One lysine stands out on this face of the target, a bacterial BFN domain-containing protein. It rises from a strand as the site's only positive charge, among hydrophobic side chains and acidic loop residues. Our binder is a nanobody of 119 residues. Every structure and binding effect here is predicted by computer, and none is measured at the bench.

Target sequence: MIPVLIAGLAVDTRSQPVVILKPLDDEVGRGRILPIWIGGLEAAAIVAGLNEVSPPRPLTLDLMRDVIQSLDAEVERIEVTRLEEGTFFAEITLDTPGGERVLDARPSDAIGLSLRTGTTIWVAEEVLDRAGIVMEQDVDEEAEVAAFSEFLEHVDPEDFQG

Starting nanobody: QVQLVESGGGLVQAGGSLRLSCAASGITFRNVLFGWYRQAPGKERELVAGIYTLNDATYYADSVKGRFTISRDNAKNTVYLQMNSLKPEDTAVYYCAAEEFLFGIRYYWGQGTQVTVSS

Computed backbone of the complex, before any changes:
């Protein structure tokens, strides 16, 4: 398992949202990205989490966090565990008074929840090896990066669903 | 304008400790990966440790795991590298780097601070 960060959100040429994960252990300018195609509602929830938006009423993922806390449980881990037939799978591990509980989740929802709980996201090495895209570019002290869309031109969205 | 300024380097005996600081200014987003890199004479620059500001997730190179600890102080916008049990092979120029994530990745580097570990 490799810890990842949320490098951002992009849209493809068909205006479909993509969340970009990046390993923490990859060097500046020489690394991998893991693109995961997600739904518009899930993308909006991730954007809200990235910007620390506090809505006047709890939205679904805010409510989910509140429910977990109300049961004296915590989100212990979030893991993107496998890729099967173009679909990414995630697991949410809860630490509860009754013991550990593992839940199946879409990566989009798990990532959105992580932004409300501060939980580290992990990705299986096999998933990164199979679906990671090498991102190389010239890096110096004043370098700017290209948009993620350049790297996405070479992948089929149907193989990267989450 | 983003600026990274390292401090805390110096000369130390093997087995000793140092704490490096990286003062960051001009970074306004909380979605940043800070990294400490080092470059010994004749070697390529290598990533030593990183901290992701969004959730404080950390990374350590195998060569420093258990000896070095990365941390940050949000109020001071400063990243630290606590280096314990220092070895002569830890001798290098240490650089602070930041990756800022918005609609792409922006990279920033500090000027470096020298760490010398004598036997």
């Amino acid at each position: 398992m490799i810890p990842v960060l949320i490098a951002g959100l992009a849209v493809d040429t068909r205006s479909q949202p993509v969340v970009i994960l990046k390993p923490l252990d990859d060097e500046v300018g020489r690394g991998r990205i893991l693109p995961i195609w997600i739904g518009g509602l899930e993308a909006a929830a991730i954007v809200a989490g990235l910007n620390e938006v506090s809505p006047p009423r709890p939205l679904t993922l805010d409510l989910m966090r509140d429910v977990i806390q109300s049961l004296d449980a915590e989100v212990e881990r979030i893991e993107v565990t496998r890729l099967e037939e173009g679909t990414f799978f995630a697991e949410i591990t809860l630490d509860t008074p009754g013991g550990e509980r593992v839940l199946d989740a879409r990566p989009s929802d798990a990532i959105g929840l992580s932004l409300r709980t501060g939980t580290t996201i992990w990705v299986a090495e096999e998933v990164l090896d199979r679906a990671g895209i090498v991102m190389e570019q010239d890096v110096d002290e004043e370098a700017e990066v290209a948009a993620f869309s350049e790297f996405l031109e070479h992948v089929d969205p149907e193989d990267f669903q989450g | 304008q983003v600026q990274l300024v390292e401090s805390g380097g110096g000369l130390v005996q093997a087995g000793g400790s140092l704490r490096l600081s990286c003062a960051a200014s001009g970074i306004t987003f909380r979605n940043v990966l800070f990294g400490w890199y080092r470059q010994a004479p004749g070697k390529e620059r290598e990533l030593v440790a990183g901290i992701y500001t969004l959730n404080d997730a950390t990374y350590y190179a195998d060569s420093v795991k258990g000896r070095f600890t990365i941390s940050r102080d949000n109020a001071k916008n400063t990243v630290y590298l606590q280096m314990n049990s220092l070895k002569p092979e830890d001798t290098a120029v240490y650089y602070c780097a930041a990756e800022e994530f918005l609609f792409g990745i922006r990279y920033y580097w500090g000027q470096g601070t020298q760490v010398t570990v004598s036997s």

Numbering runs sequentially along each chain, without an antibody scheme. The lysine is target K22, and it pairs with E99 in the nanobody's third binding loop, CDR3, which also reaches target V145 and F148. CDR1 and CDR2 meet the target strand bearing L5 and I6, while the framework rests against the target loop from D25 to V28. We compare each mutant with the baseline, the best design so far.

## Mutant 1: L33→M

Is L33→M, in CDR1, better, worse or the same as the baseline for binding the target?

Result: About the same, by prediction, so the baseline stands. The leucine rests on target L5. Methionine keeps that contact and also reaches target L24, while binder F101 loses touch with target K22. The gain and loss may simply offset each other.

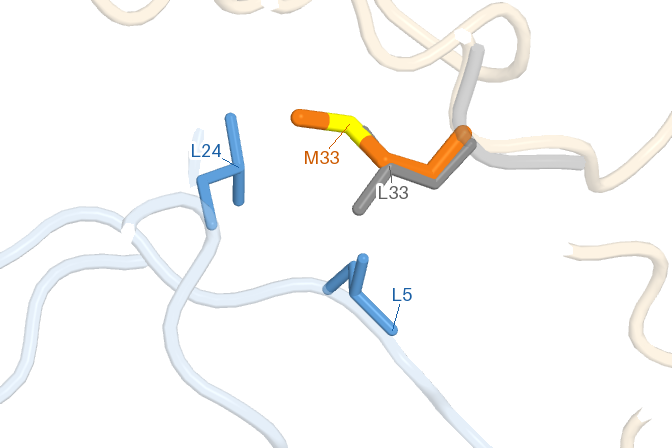
L33→M beside target L5 and L24, with the old side chain gray, the new one orange and target residues blue. Each close-up shows one of several predicted models, with close polar atoms joined by dashes; the text goes by what most predictions agree on, which may be fewer bonds.

## Mutant 2: Y107→W

Does Y107→W, in CDR3, strengthen binding?

Result: No, predicted binding stays about the same, and tyrosine remains. Both rings lie against target V28. Tryptophan gives up tyrosine's contact with target V145 and its hydrogen bond to target Q137, but leans on Q137 and adds a backbone hydrogen bond with target A143. Binder R106 and Y108 pick up target V145 and A143, respectively. Either aromatic seems able to cover this surface.

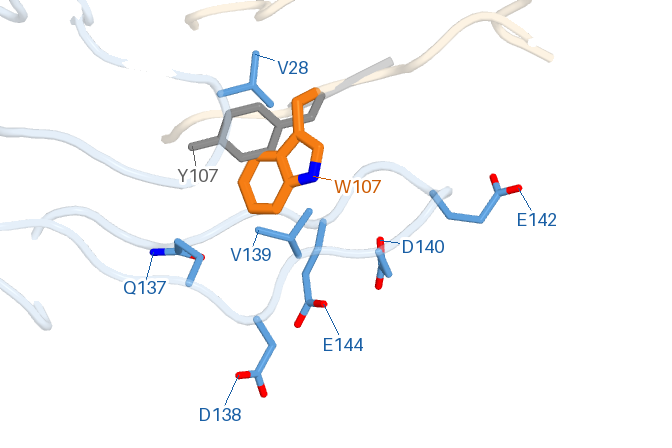
Y107→W with target residues including V28, Q137 and V139.

## Mutant 3: N55→P

What is your call on N55→P, in CDR2: keep, cut or indifferent?

Result: Cut; predicted binding worsens sharply. The asparagine nestles against target G118, whereas the proline mutant has no reliably modelled position on the target. Proline removes both a polar side chain and a backbone NH, and this loop may depend on either.

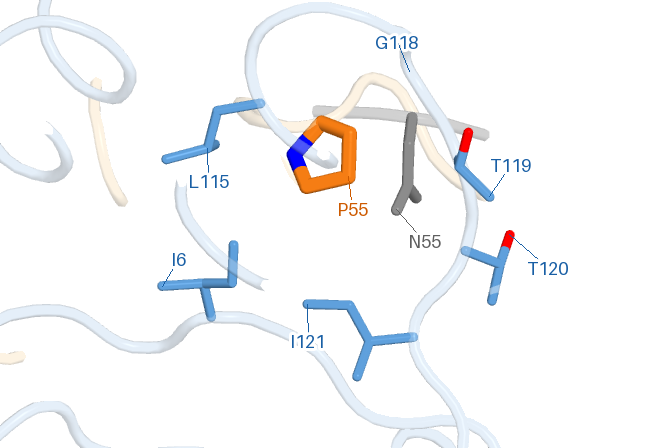
N55→P near target L115, G118, T119 and T120.

## Mutant 4: L102→I

Is binding enhanced by L102→I, in CDR3?

Result: No, it is predicted to be greatly diminished. The leucine only grazes target A7 and G8, yet with isoleucine the complex becomes uncertain. Such faint contacts do not explain the loss. Perhaps isoleucine, which branches right beside the backbone, hinders a shape the loop needs.

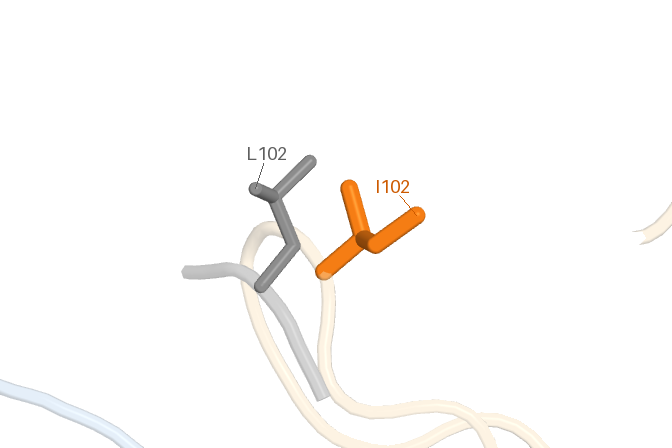
L102→I, with no target residue near enough to draw.

## Mutant 5: V32→N

Does V32→N, in CDR1, leave the nanobody binding better or worse than the baseline?

Result: Better, as computed, and this mutant becomes the baseline. Neither residue has a lasting contact with the target, so the effect appears indirect. Binder R30 now rests on target N51 and hydrogen-bonds to its backbone, and binder F103 gains a backbone hydrogen bond with target F148. Replacing a branched hydrophobic side chain with a polar one may let CDR1 and CDR3 settle differently.

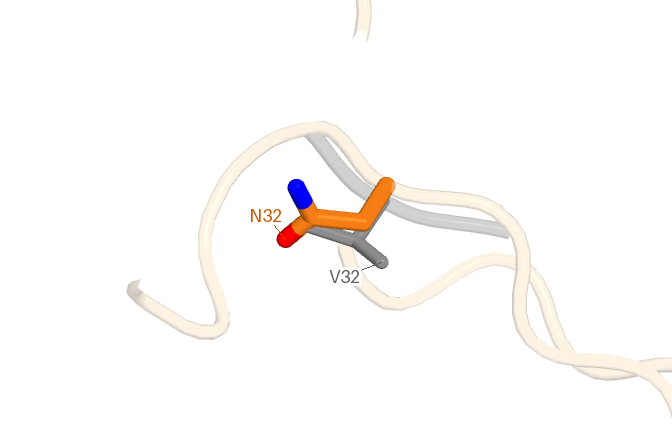
V32→N, with no target residue within drawing range.

## Mutant 6: L102→G

Can you tell me whether L102→G is better, worse or the same as the baseline?

Result: Better in the prediction, so G102 joins N32 in the baseline. Leucine and glycine alike merely brush target A7, L9 and F148. Binder R30 and F101 even lose their packing against target N51 and K22, respectively, so contacts do not account for the gain. Recalling isoleucine, though it sits in an earlier baseline, we might infer that backbone freedom matters more here than hydrophobic bulk.

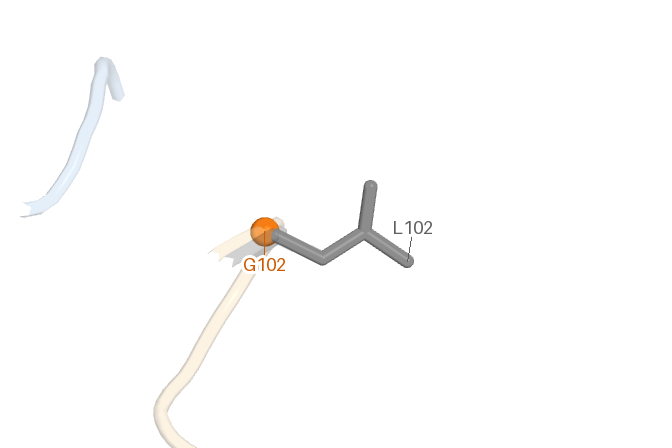
L102→G, with no target residue close enough to appear.

## Mutant 7: R30→L

Does R30→L, in CDR1, strengthen the hold on the target?

Result: No, modelled binding gets weaker, and arginine stays. In this baseline it only skims target N51, and leucine only skims target E52, so the contacts say little. A charged side chain may suit this polar rim better than an oily one.

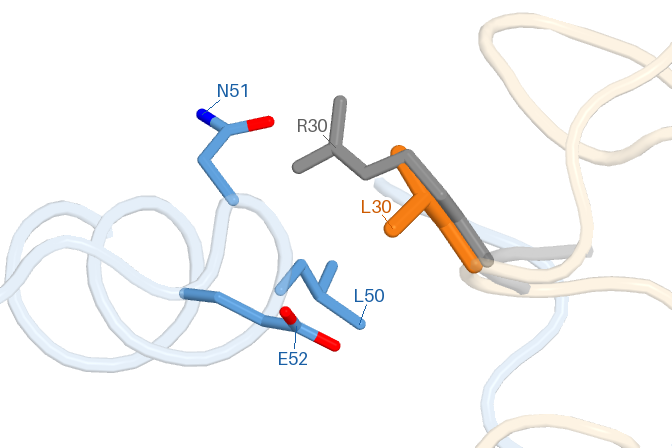
R30→L alongside target L50, N51 and E52.

## Mutant 8: G104→T

Keep, cut or indifferent: where do you put G104→T, in CDR3?

Result: Cut; computed binding worsens. Glycine lies lightly along target V145 to F148. Threonine presses on V145, but binder F103 loses its backbone hydrogen bond with target F148, binder I105 leaves target K22, and binder Y107 leaves target Q137. Making room for a side chain seems to shift the loop at its neighbours' expense.

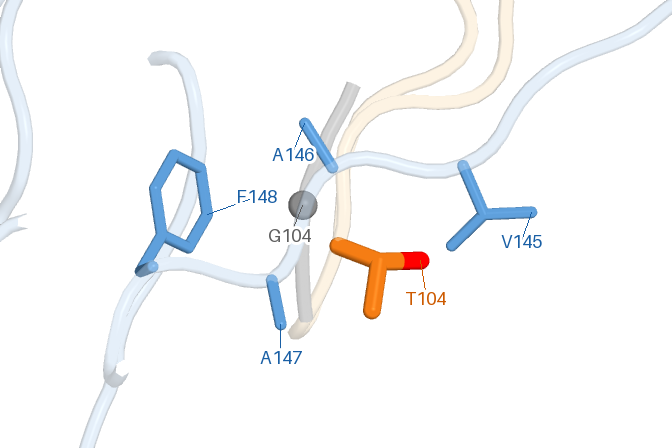
G104→T next to target V145, A146, A147 and F148.

## Mutant 9: R106→H

Is binding to the target enhanced by R106→H, in CDR3?

Result: No, the prediction has it severely diminished. Arginine, which forms a salt bridge with target E144 in the starting design, lies against target V145 in this baseline. The histidine mutant cannot be placed with confidence. Its shorter, mostly neutral side chain may lack the reach and charge that suit this acidic stretch.

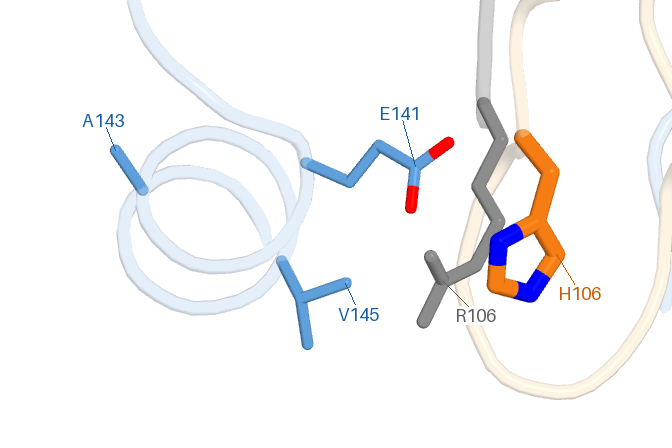
R106→H with target E141, A143 and V145.

## Mutant 10: N55→L

Would you say N55→L leaves binding better or worse than the baseline?

Result: Far worse, by prediction. Leucine keeps asparagine's contact with target G118 and adds target T119, so lost packing is no explanation. Since proline also fares badly, a reasonable inference is that this spot prefers asparagine's small polar group or the turn shapes it readily adopts.

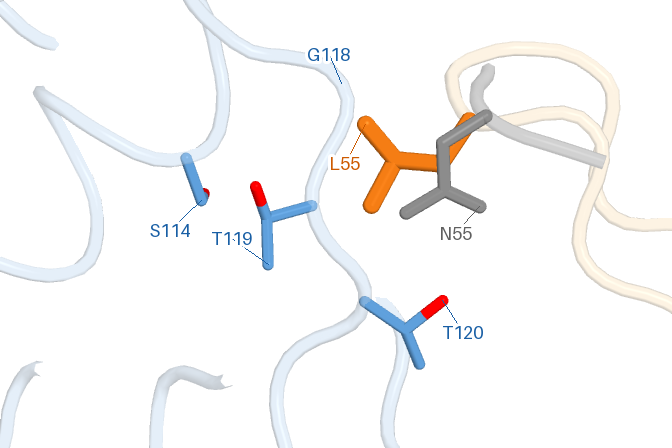
N55→L beside target S114, G118, T119 and T120.

## Mutant 11: T58→D

Is T58→D, in CDR2, better, worse or the same for binding?

Result: Much the same in the model, so threonine stays. Both residues make only glancing contact with target L24. The position seems peripheral enough to take a negative charge with little cost or benefit.

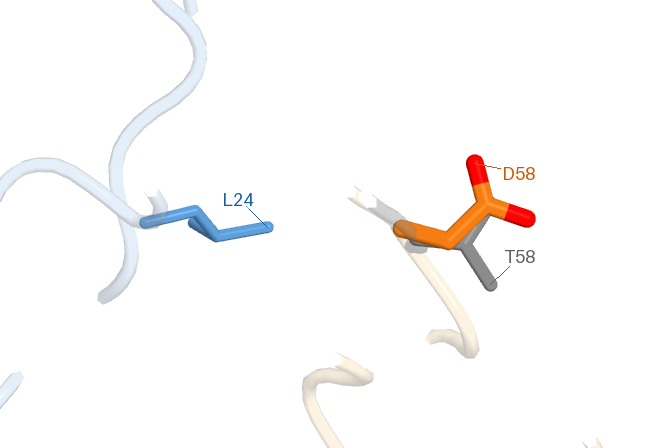
T58→D near target L24.

## Mutant 12: Y52→W

Does Y52→W, in CDR2, make binding stronger?

Result: No, predicted binding gets far weaker. Tyrosine does two jobs, resting on target L5 and hydrogen-bonding to the backbone of target I6. With tryptophan, no trustworthy arrangement of the complex emerges. The larger ring, which lacks the hydroxyl, probably cannot meet the strand in the same way.

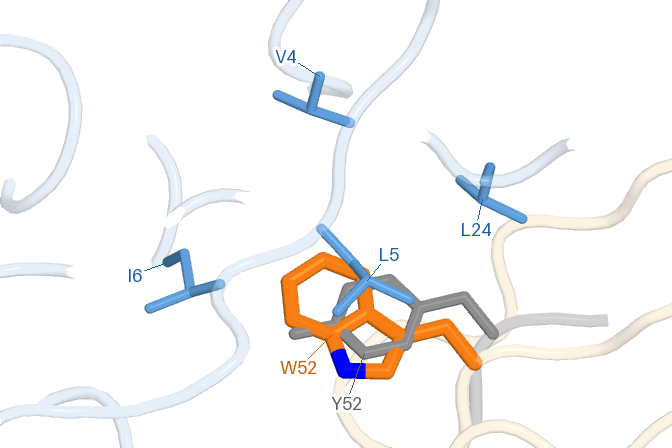
Y52→W with target V4, L5, I6 and L24.

## Mutant 13: Y108→K

How do you call Y108→K, in CDR3: keep, cut or indifferent?

Result: Cut; binding is expected to worsen. Tyrosine sits against target A143, while lysine moves to target E142 and forms a salt bridge. Charge pairs must compete with water, and this one may not repay the loss of the ring's packing.

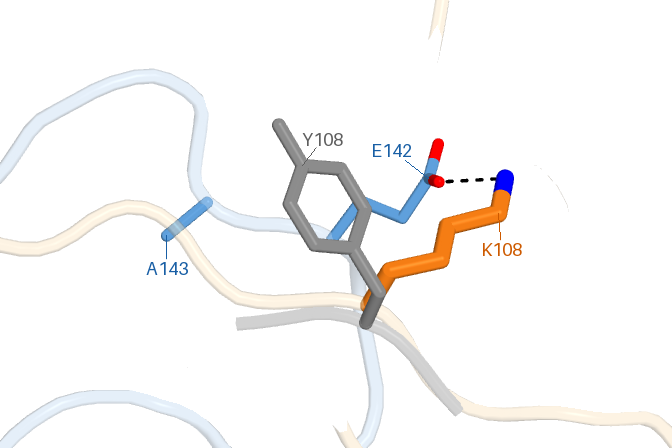
Y108→K beside target E142 and A143.

## Mutant 14: Y107→M

Is binding enhanced by the change Y107→M?

Result: No, computed binding is heavily diminished. In this baseline, tyrosine spans target V28, G29 and Q137, linking two separate loops. Methionine holds only V28. Given that tryptophan is tolerated in the starting design, a broad aromatic ring seems to be what bridges the gap.

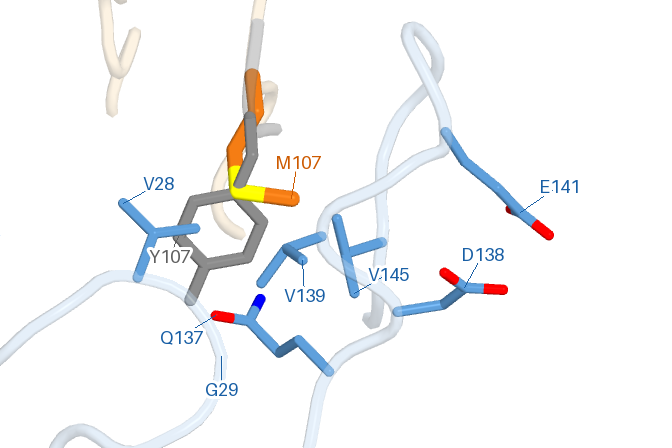
Y107→M among target residues including V28, G29 and Q137.

## Mutant 15: E99→Y

Does E99→Y, in CDR3, leave the nanobody binding better or worse?

Result: Far worse, as modelled. Glutamate forms the salt bridge with target K22 and also touches target V28. The tyrosine mutant finds no convincing bound position. It likely suffers both from losing the charge that matches the lysine and from adding bulk within the interface.

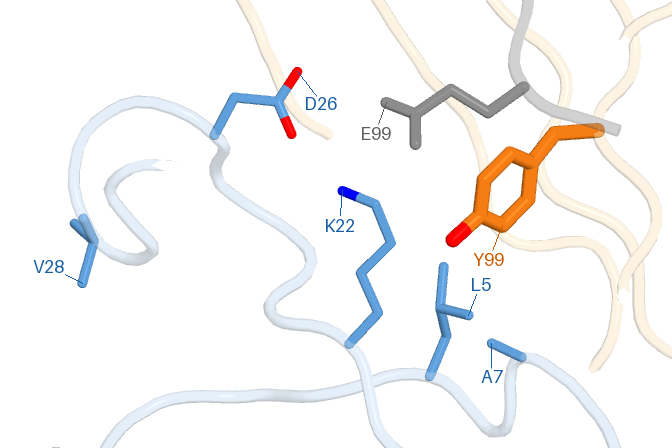
E99→Y with target residues including K22, D26 and V28.

## Mutant 16: F101→L

Is F101→L, in CDR3, better, worse or the same as the baseline?

Result: Much worse in the prediction, so phenylalanine stays. Both residues contact target L5 and A7. The mutant even adds backbone hydrogen bonds from binder G102 to target A7 and L9, and binder N31 reaches target L50. These contacts leave the drop unexplained, though leucine may cover the hydrophobic strand less fully than a flat ring.

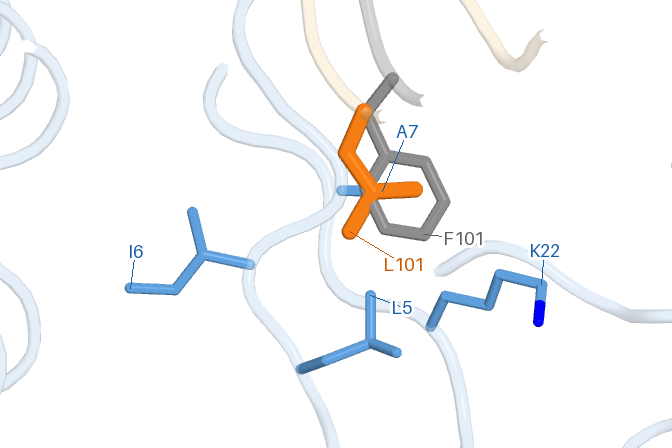
F101→L near target L5, I6, A7 and K22.

## The design and its target

The best design carries V32→N and L102→G. It is predicted to bind far better than the starting nanobody, with a confidently modelled interface, although neither changed residue makes firm contact with the target.

Final nanobody: QVQLVESGGGLVQAGGSLRLSCAASGITFRNNLFGWYRQAPGKERELVAGIYTLNDATYYADSVKGRFTISRDNAKNTVYLQMNSLKPEDTAVYYCAAEEFGFGIRYYWGQGTQVTVSS

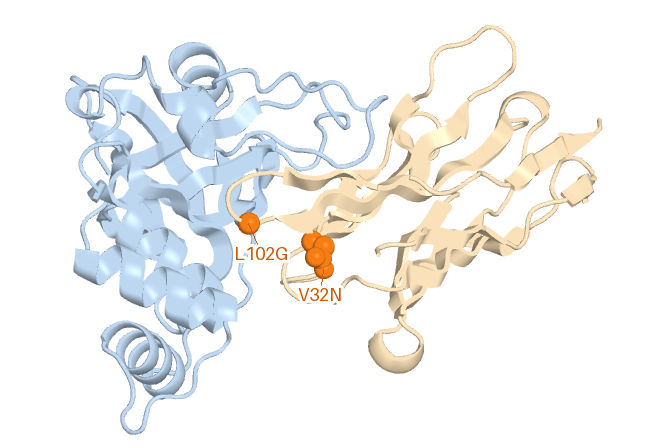
The whole final complex, with the target pale blue, the binder pale orange and the changes V32→N and L102→G as orange spheres.

So what does this target want? The predictions favor an acidic side chain at binder position 99 to meet target K22, with hydrophobic I105 alongside. They favor aromatic rings on the binder: F101 over target L5 and A7, Y52 bonding to the backbone of target I6, tyrosine or tryptophan at 107 between target V28 and Q137, and Y108 against target A143. Framework Y37 and W109 also hold target V28, though they, like I105, go untested.

Around these contacts, the predictions favor asparagine at binder positions 32 and 55, arginine at 30 and 106, and glycine at 102 and 104. They argue against branching beside the backbone at those glycines, enlarging the ring at 52, trading interface rings for non-aromatic side chains, and putting hydrophobic residues at 30, 55 or 99.